# Recognizing the YabP surface: an antibody case study

The target is the sporulation protein YabP from Lachnospiraceae, and the sequence shown may be only one domain of it. The binder is an antibody Fv, a heavy chain paired with a light chain.

Target sequence: MEEQRQRAKPHKVMLDKRAHAMISGVQEVVSFDEKEVILETEQGTLTIKGEDLKVSRLTVEQGEVDIGGRMDSFVYSESRGRKAQGESFLGRLFK

Starting binder: VH: EVQLVESGGGLVQPGGSLRLSCAASGFNIKYVNTHWVRQAPGKGLEWVASILALTKFTSYADSVKGRFTISADTSKNTAYLQMNSLRAEDTAVYYCARDTDNRVFYWGQGTLVTVSS VL: DIQMTQSPSSLSASVGDRVTITCRASQSIYDSLAWYQQKPGKAPKLLIYSASNLQSGVPSRFSGSRSGTDFTLTISSLQPEDFATYYCQQLYPPPYTFGQGTKVEIK

This is the structural model for those sequences.
């Protein structure tokens, strides 16, 4: 069983013309729809808002995500909800 | 061990339909993109379609839009390519592939589709 | 759509020769390019990922490089087992287009 990758990429966001984003250091795709994508990253919870958003590519081992559409905002917040509930990111994966 | 096993190829008449399967093992298809790539006899490689089952994202080559549908059944860990309105130019070996961490494909062995009168 | 222009279409070379194959992308794909080797009747085999990274288990005589939208696969000393067709593929946005291939024949 593979528990952890030793070469996980740091969190980075590359945004091309507000239309294509390549994001690394992603730990989980929490939710997504045409107006909002929420990601857990090593730097906190990232909320992306926009129009016609599509999560077009994912690799869980390197934590890479591609998003297309029109991106309006990228907002980070602290992932404190997991601590308040006593759950970790890994705990949510195994439920 | 990671494996992709394609099946469902065969001989079909023009205008007909065929469904290809890609049975995956060693990984969960829900969390990684799956692709179909084809190669006509003596020709080069052509990307056909992709799906990311987690987000229900699909994309298609222009040559197959409206005729082919990619789908996944995550409970069976299997991806599918439904091919309708088949034409002679759809004759090819069809490979299933998945993304890897380095933005490249890991390939199955392929299944032959022949569209002929 | 991003077109991948691969050259040459074919070449003949002797064992020991340096062989160079090129792909040009019609627009920027950053480093999102792979090189594959394909032998008759087999699925493509990955050689180079991210333009210049050698895949594990691939002989060190293979290398890749990028200059802007121009990408190069080099075989430093051609071996008999390198008889094959080589393809580049862009993997930045769909459609994930391939070059038309380069058939390498050993004299």
């Amino acid at each position: 069983m593979e528990e952890q990758r030793q070469r996980a990429k740091p969190h980075k966001v590359m945004l091309d013309k507000r239309a294509h984003a390549m994001i690394s250091g992603v730990q989980e795709v929490v939710s997504f729809d045409e107006k909002e994508v929420i990601l857990e990253t090593e730097q906190g919870t990232l909320t992306i808002k926009g129009e016609d958003l599509k999560v077009s590519r994912l690799t869980v081992e390197q934590g890479e995500v591609d998003i297309g559409g029109r991106m309006d905002s990228f907002v980070y917040s602290e992932s404190r909800g997991r601590k308040a509930q006593g759950e970790s990111f890994l705990g949510r994966l195994f439920k | 061990e990671v494996q992709l096993v394609e099946s469902g190829g065969g001989l079909v008449q023009p205008g007909g339909s065929l469904r290809l399967s890609c049975a995956a093992s060693g990984f969960n298809i829900k969390y990684v993109n799956t692709h179909w790539v084809r190669q006509a006899p003596g020709k080069g490689l052509e990307w056909v379609a992709s799906i990311l089952a987690l987000t229900k994202f699909t994309s298609y080559a222009d040559s197959v839009k409206g005729r082919f549908t990619i789908s996944a059944d995550t409970s069976k860990n299997t991806a599918y390519l439904q091919m309708n309105s088949l034409r002679a130019e759809d004759t090819a070996v069809y490979y299933c592939a998945r993304d890897t961490d380095n933005r490249v494909f890991y390939w199955g062995q392929g299944t032959l589709v022949t569209v002929s009168s | 759509d991003i077109q991948m222009t691969q050259s040459p279409s074919s070449l003949s070379a002797s064992v020991g020769d340096r062989v160079t194959i090129t792909c040009r992308a019609s627009q920027s794909i950053y480093d999102s390019l792979a090189w594959y080797q394909q032998k008759p009747g087999k699925a493509p085999k990955l050689l180079i990922y991210s333009a210049s990274n050698l895949q594990s288990g691939v002989p060190s005589r293979f290398s890749g490089s990028r200059s802007g939208t121009d990408f190069t696969l080099t075989i430093s000393s051609l071996q008999p087992e390198d008889f094959a067709t080589y393809y580049c593929q862009q993997l930045y946005p769909p459609p994930y287009t391939f070059g038309q291939g380069t058939k390498v024949e050993i004299k």

Residues are numbered sequentially along each chain. Every structure and binding effect described here is computed, not measured, and whether any of these designs binds in reality is unknown.

## The site

The starting antibody is modelled against a mixed surface. Target strands supply greasy side chains (M14, M22, F32, V55, L58), the basic R57 and the acidic D16 and D66, while a nearby loop adds V60, E61 and Q62. The heavy chain covers most of this area. L52, T55 and F57 of its second loop lie along the strand from K54 to L58, and D99, T100, D101 and R103 of its third loop surround R57. Light Y30 and Y92 meet the patch around M14, D16, H20 and M22.

## Heavy D99->Q with heavy D101->S

A change is made to the binder: heavy D99->Q and heavy D101->S. The predicted outcome for binding is a decline, and the starting design remains the running best. Heavy D99 forms a salt bridge with target R57; Q99 merely rests against it. Heavy D101 touches Q62 with E61 close by, and S101 keeps Q62 and adds a backbone H-bond to it. Heavy T100 loses its own backbone H-bond to R57. A likely factor is that neutral glutamine cannot pair with R57's charge, though the variant does not separate the two mutations.

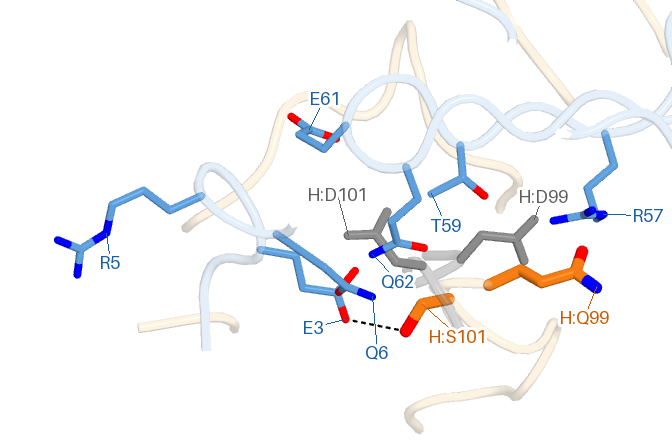
Heavy D99->Q and D101->S near target R57, E61 and Q62, with the old side chains in gray, the new ones in orange and the target's residues in blue. Dashes in these pictures mark polar contacts in a single prediction; some don't hold up in repeat predictions, and the text doesn't count them.

## Heavy L52->P with light Y92->D

Under heavy L52->P and light Y92->D, the predicted affinity of this binder moves sharply downward, and the running best stands. Heavy L52 nestles against target V55, R57 and L58. Light Y92 touches M14, H20 and M22 and H-bonds to D16. The model cannot place either replacement reliably. Aspartate would bring a negative charge toward D16, a plausible handicap, but the two effects are entangled.

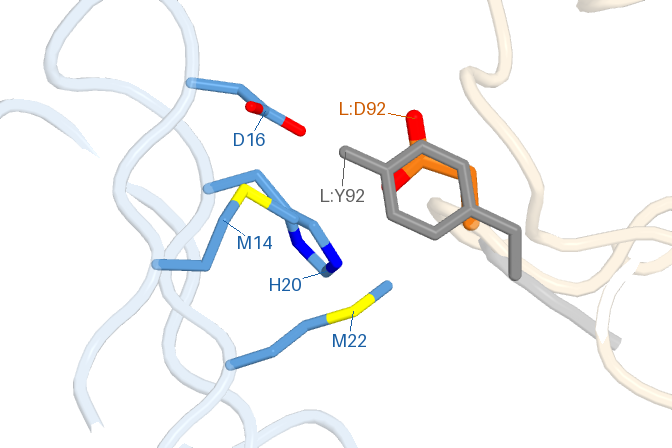
Light Y92->D beside target M14, D16, H20 and M22.

## Heavy T55->F with heavy T100->V

Once heavy T55->F and heavy T100->V are introduced, the modelled interaction between binder and target weakens greatly, so neither is kept. The side chain of heavy T55 H-bonds to the backbone of target V55 and also touches F32. Heavy T100 offers a backbone H-bond to R57. Neither new residue settles into a dependable position. Phenylalanine is bulkier and its side chain cannot H-bond, which may hurt at position 55; the share due to V100 is unknown.

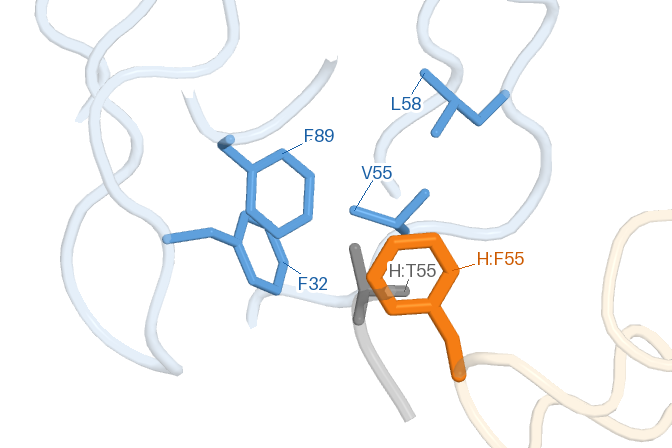
Heavy T55->F near target F32, V55, L58 and F89.

## Heavy R98->K

A change is made to the binder: heavy R98->K. The predicted outcome for binding is essentially no change, and the running best stays as it was. Neither side chain holds a lasting contact with the target, and both carry a positive charge, so a neutral result is unsurprising.

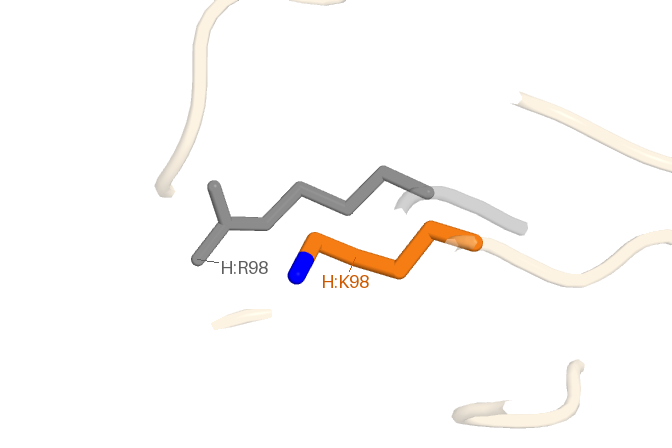
Heavy R98->K, with no target residue close enough to be drawn.

## Heavy V32->A, R98->K and R103->K with light S32->L

Under heavy V32->A, heavy R98->K, heavy R103->K and light S32->L, the predicted affinity of this binder moves upward, and all four mutations enter the running best. Heavy A32 grazes target L58 just as V32 does, and K98 now brushes E61. Heavy K103 keeps the salt bridge to D66 and the contact with R57 but gives up M22. Light L32 reaches M22, where S32 touches nothing, while heavy Y31 loses V60. Greasy leucine suits methionine, a possible contribution, but the gain belongs to the group.

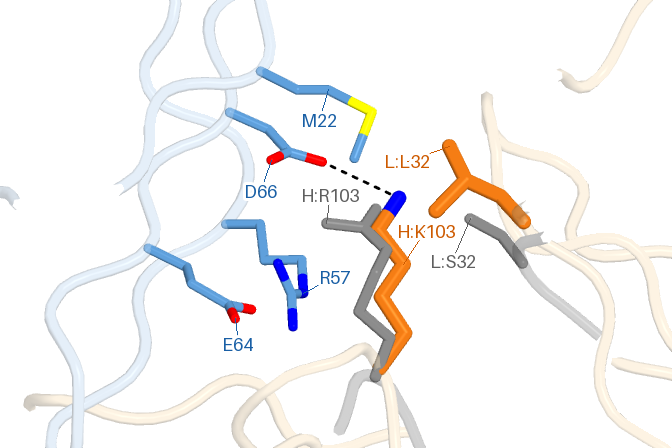
Heavy R103->K and light S32->L around target M22, R57, E64 and D66.

## Heavy D101->L

Once heavy D101->L is introduced, the predicted interaction between this binder and the target weakens greatly, and D101 is retained. In the running best, the D101 side chain H-bonds to target T59 and to the backbone of Q62, despite the like charges of E61 and E64 nearby. L101 lies against R57, E64 and D66 instead, with only a backbone H-bond to T59. Leucine's side chain cannot H-bond, which probably matters more here than relief from the acidic neighbors.

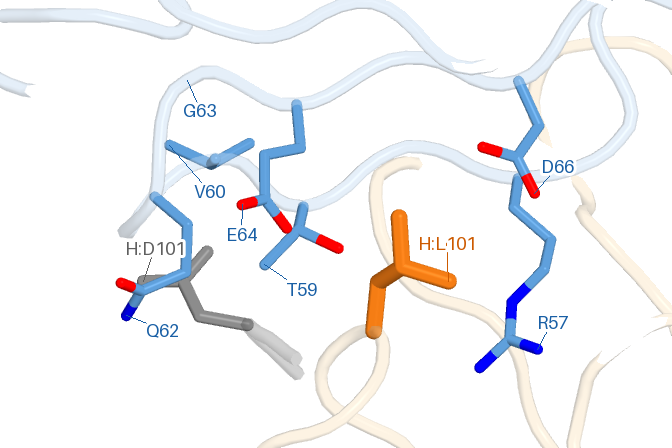
Heavy D101->L among target R57, T59, V60, Q62, G63, E64 and D66.

## Heavy F27->L and F57->Y with light Y30->L and Y96->F

A change is made to the binder: heavy F27->L, heavy F57->Y, light Y30->L and light Y96->F. The predicted outcome for binding is a large decline, and none is carried forward. Heavy F27 stands clear of the target, heavy F57 covers K54 and S56, light Y30 meets M14, and light Y96 only skims R57. All four replacements are left without a trustworthy placement, so the contacts cannot say which one does the damage.

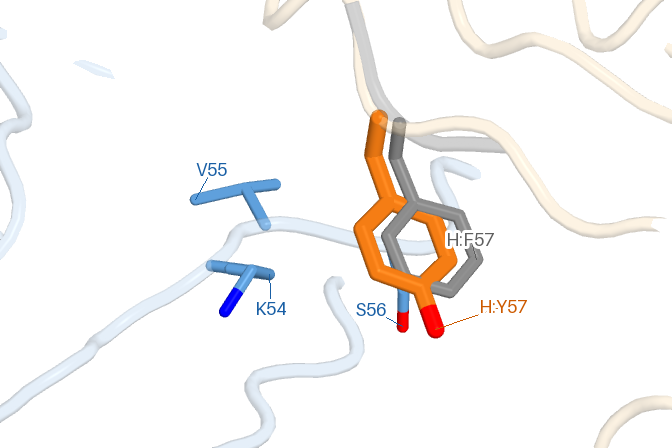
Heavy F57->Y beside target K54, V55 and S56.

## Heavy L54->P with light L32->M

Under heavy L54->P and light L32->M, the modelled affinity of this binder moves far downward, and the running best is unchanged. Heavy L54 leans on target F32, and light L32 on M22. The positions of both new side chains are uncertain. Since proline and methionine are themselves largely nonpolar, lost greasiness is not an obvious cause, and the contacts do not explain the drop.

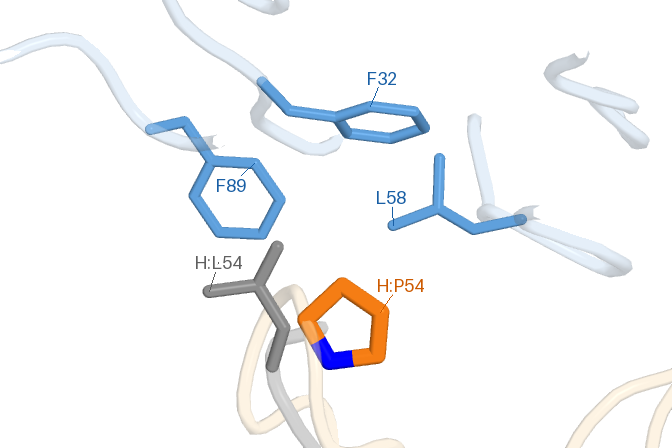
Heavy L54->P near target F32, L58 and F89.

## Heavy T100->G with light Y30->F

Once heavy T100->G and light Y30->F are introduced, the predicted interaction between this binder and the target strengthens, and both join the running best. Heavy G100 preserves the H-bond to target R57, which comes from the backbone and needs no side chain. Light F30 stays on M14 and also touches D16. The less polar ring may suit M14 better, but the two mutations arrive together and share the credit.

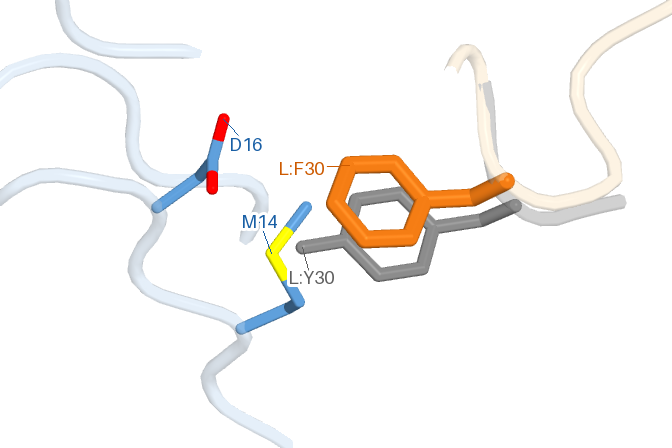
Light Y30->F beside target M14 and D16.

## Heavy Y31->W with heavy F57->G

A change is made to the binder: heavy Y31->W and heavy F57->G. The predicted outcome for binding is a large decline, and neither is adopted. Heavy Y31 sits firmly against target L58, V60 and L93, which W31 only skims. Heavy F57 covers K54 and S56; G57 has no side chain to do so. R57 gains H-bonds from light Y96 and the backbone of light L91, but loses the one from the backbone of heavy G100. Heavy T55 also drops its H-bond to the backbone of V55. The lost cover at position 57 may contribute, though W31 is equally suspect.

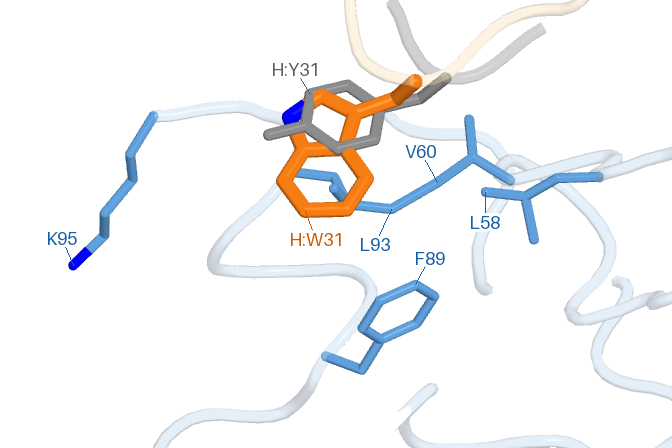
Heavy Y31->W near target L58, V60, F89, L93 and K95.

## Heavy Y31->V, N33->M, F57->R and D101->S

Under heavy Y31->V, N33->M, F57->R and D101->S, the predicted affinity of this binder moves far downward, and the running best holds. Heavy N33 normally touches target R57, and its side chain H-bonds to the backbone of S56 and L58; D101 H-bonds to T59 and to the backbone of Q62. None of the new residues is placed with confidence. Methionine cannot replace asparagine's H-bonds, one plausible loss among four changes.

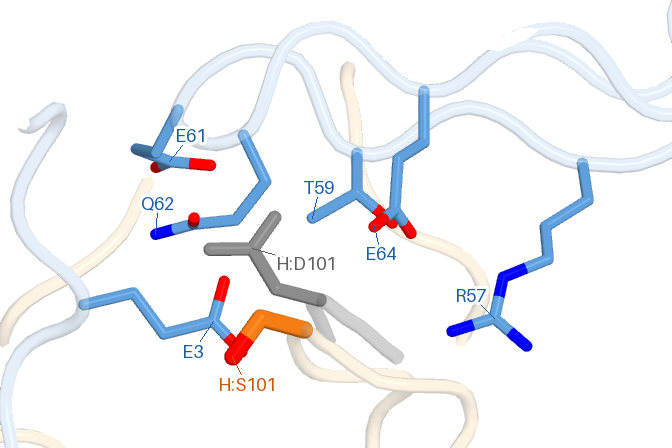
Heavy D101->S near target E3, R57, T59, E61, Q62 and E64.

## Heavy D101->K and N102->Y with light L32->K and Y92->S

Once heavy D101->K, heavy N102->Y, light L32->K and light Y92->S are introduced, the modelled interaction between binder and target weakens greatly, so all four are dropped. Heavy K101 touches only Q62, without a salt bridge to E61 or E64. Heavy N102 H-bonds to K9 and, through its backbone, to E64; Y102 just grazes Q62 and E64. Light K32 spans M14 and M22, while S92 loses the H-bond to D16. Several polar links vanish at once, which may explain the fall without ranking the mutations.

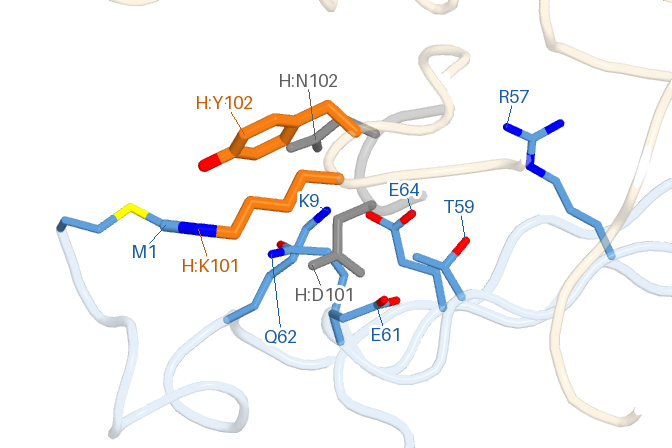
Heavy D101->K and N102->Y among target M1, K9, R57, T59, E61, Q62 and E64.

## Heavy L52->W

A change is made to the binder: heavy L52->W. The predicted outcome for binding is a large decline, and L52 stays. Leucine fits against target V55, R57 and L58, whereas the model finds no reliable place for tryptophan. The much larger ring system is probably too big for the space leucine occupies.

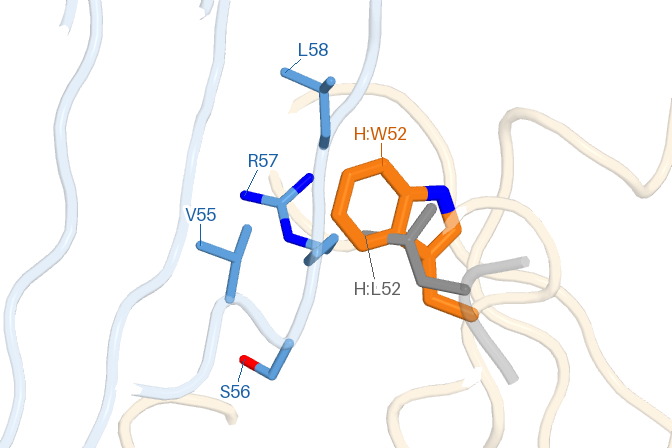
Heavy L52->W beside target V55, S56, R57 and L58.

## Light Y92->F

Under light Y92->F, the predicted affinity of this binder moves downward, and the running best keeps Y92. Phenylalanine touches more of the target, adding L15, A21 and M22 to M14, D16 and H20, but it cannot make tyrosine's H-bond to D16. Light Q27 picks up an H-bond to D16, while heavy N33 loses the one to L58's backbone. The missing hydroxyl is the likeliest reason that broader contact does not help.

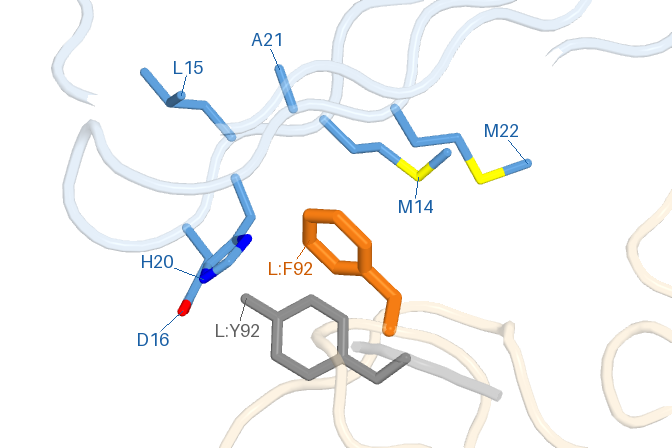
Light Y92->F near target M14, L15, D16, H20, A21 and M22.

## Heavy L54->V with heavy K103->D

Once heavy L54->V and heavy K103->D are introduced, the predicted interaction between this binder and the target weakens greatly, and neither is kept. Heavy V54 shifts from grazing F32 and L58 to touching F94. Heavy K103 gives up its salt bridge to D66; D103 pairs with R57 instead, while heavy D99 loses its own bridge there. Reversing the charge beside acidic D66 is a likely fault, though V54 may add to it.

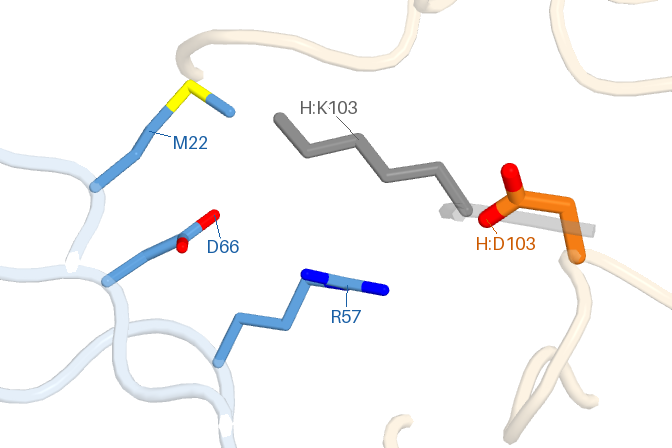
Heavy K103->D near target M22, R57 and D66.

## Heavy D99->N

A change is made to the binder: heavy D99->N. The predicted outcome for binding is a large decline, and D99 remains. Its salt bridge to target R57 disappears, leaving N99 in glancing contact. The backbone H-bond from heavy G100 to R57 goes too, as do D101's H-bonds to T59 and Q62. Asparagine is close in size to aspartate but uncharged, so the missing charge is the probable cause.

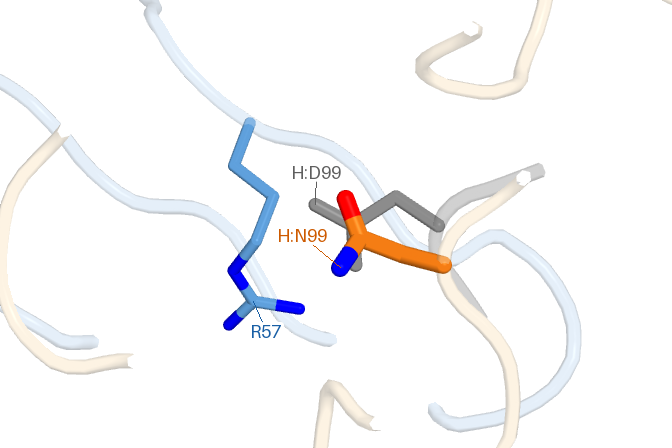
Heavy D99->N beside target R57.

## Heavy A53->P

Under heavy A53->P, the predicted affinity of this binder moves upward, and P53 joins the running best. Neither alanine nor proline holds a contact with the target, so the interface does not explain the gain. Proline does stiffen a backbone, but whether that matters here is open.

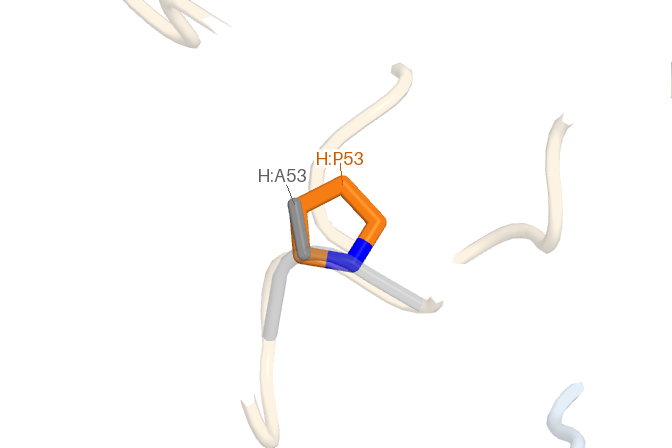
Heavy A53->P, with no target residue close enough to be drawn.

## Light Y92->D

Once light Y92->D is introduced, the predicted interaction between this binder and the target weakens, and Y92 stays. Tyrosine H-bonds to target D16 and touches H20 and M22; D92 is left near D16 with the same negative charge. Repulsion, together with the lost aromatic contact, is the likely reason. Here the mutation stands alone, without the L52->P that accompanied it earlier.

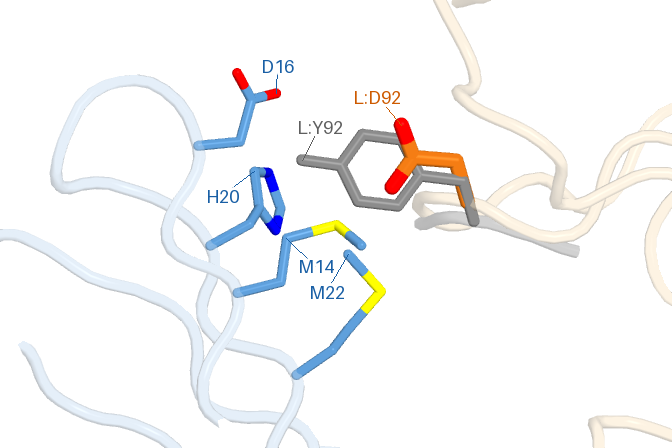
Light Y92->D near target M14, D16, H20 and M22.

## The best design

The overall best is the running best that carries heavy A32, P53, K98, G100 and K103 with light F30 and L32. It is predicted to bind far better than the starting design, and its modelled interface is confident.

Final binder: VH: EVQLVESGGGLVQPGGSLRLSCAASGFNIKYANTHWVRQAPGKGLEWVASILPLTKFTSYADSVKGRFTISADTSKNTAYLQMNSLRAEDTAVYYCAKDGDNKVFYWGQGTLVTVSS VL: DIQMTQSPSSLSASVGDRVTITCRASQSIFDLLAWYQQKPGKAPKLLIYSASNLQSGVPSRFSGSRSGTDFTLTISSLQPEDFATYYCQQLYPPPYTFGQGTKVEIK

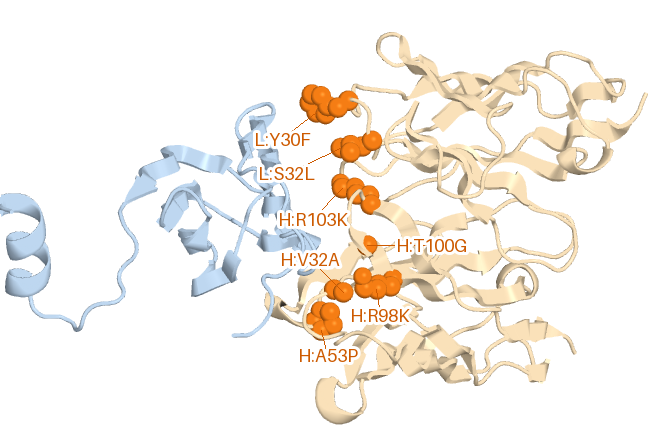
The whole final complex, with the target in pale blue, the binder in pale orange and the side chains that differ from the start as orange spheres.

## What this target wants from a binder

The predictions favor a heavy chain that meets target R57 with a negative charge. D99 does this, and removing its charge alone is costly. Next to it, D101 is best kept for its H-bonds to T59 and Q62: leucine alone fails badly, and serine and lysine appear only in losing groups. Position 103 favors a positive charge facing D66; lysine serves in the best design, while aspartate fell alongside another mutation.

Along the K54 to L58 strand, heavy L52 calls for a medium-sized greasy side chain, since tryptophan alone is poorly accepted. Heavy N33 and T55 supply side-chain H-bonds to the target's backbone, and Y31 and F57 supply aromatic cover. Changes at these four were tested only in company, so the case for keeping them is reasonable but not isolated.

On the light chain, Y92 needs both its ring and its hydroxyl, as phenylalanine and aspartate each lower predicted binding alone. Phenylalanine at position 30 and leucine at 32 suit the methionines M14 and M22, though both arrived with other mutations. Heavy P53 helps for reasons the contacts do not show. What the predictions advise against is uncharged side chains opposite R57, added negative charge beside D16 or D66, and oversized rings at position 52.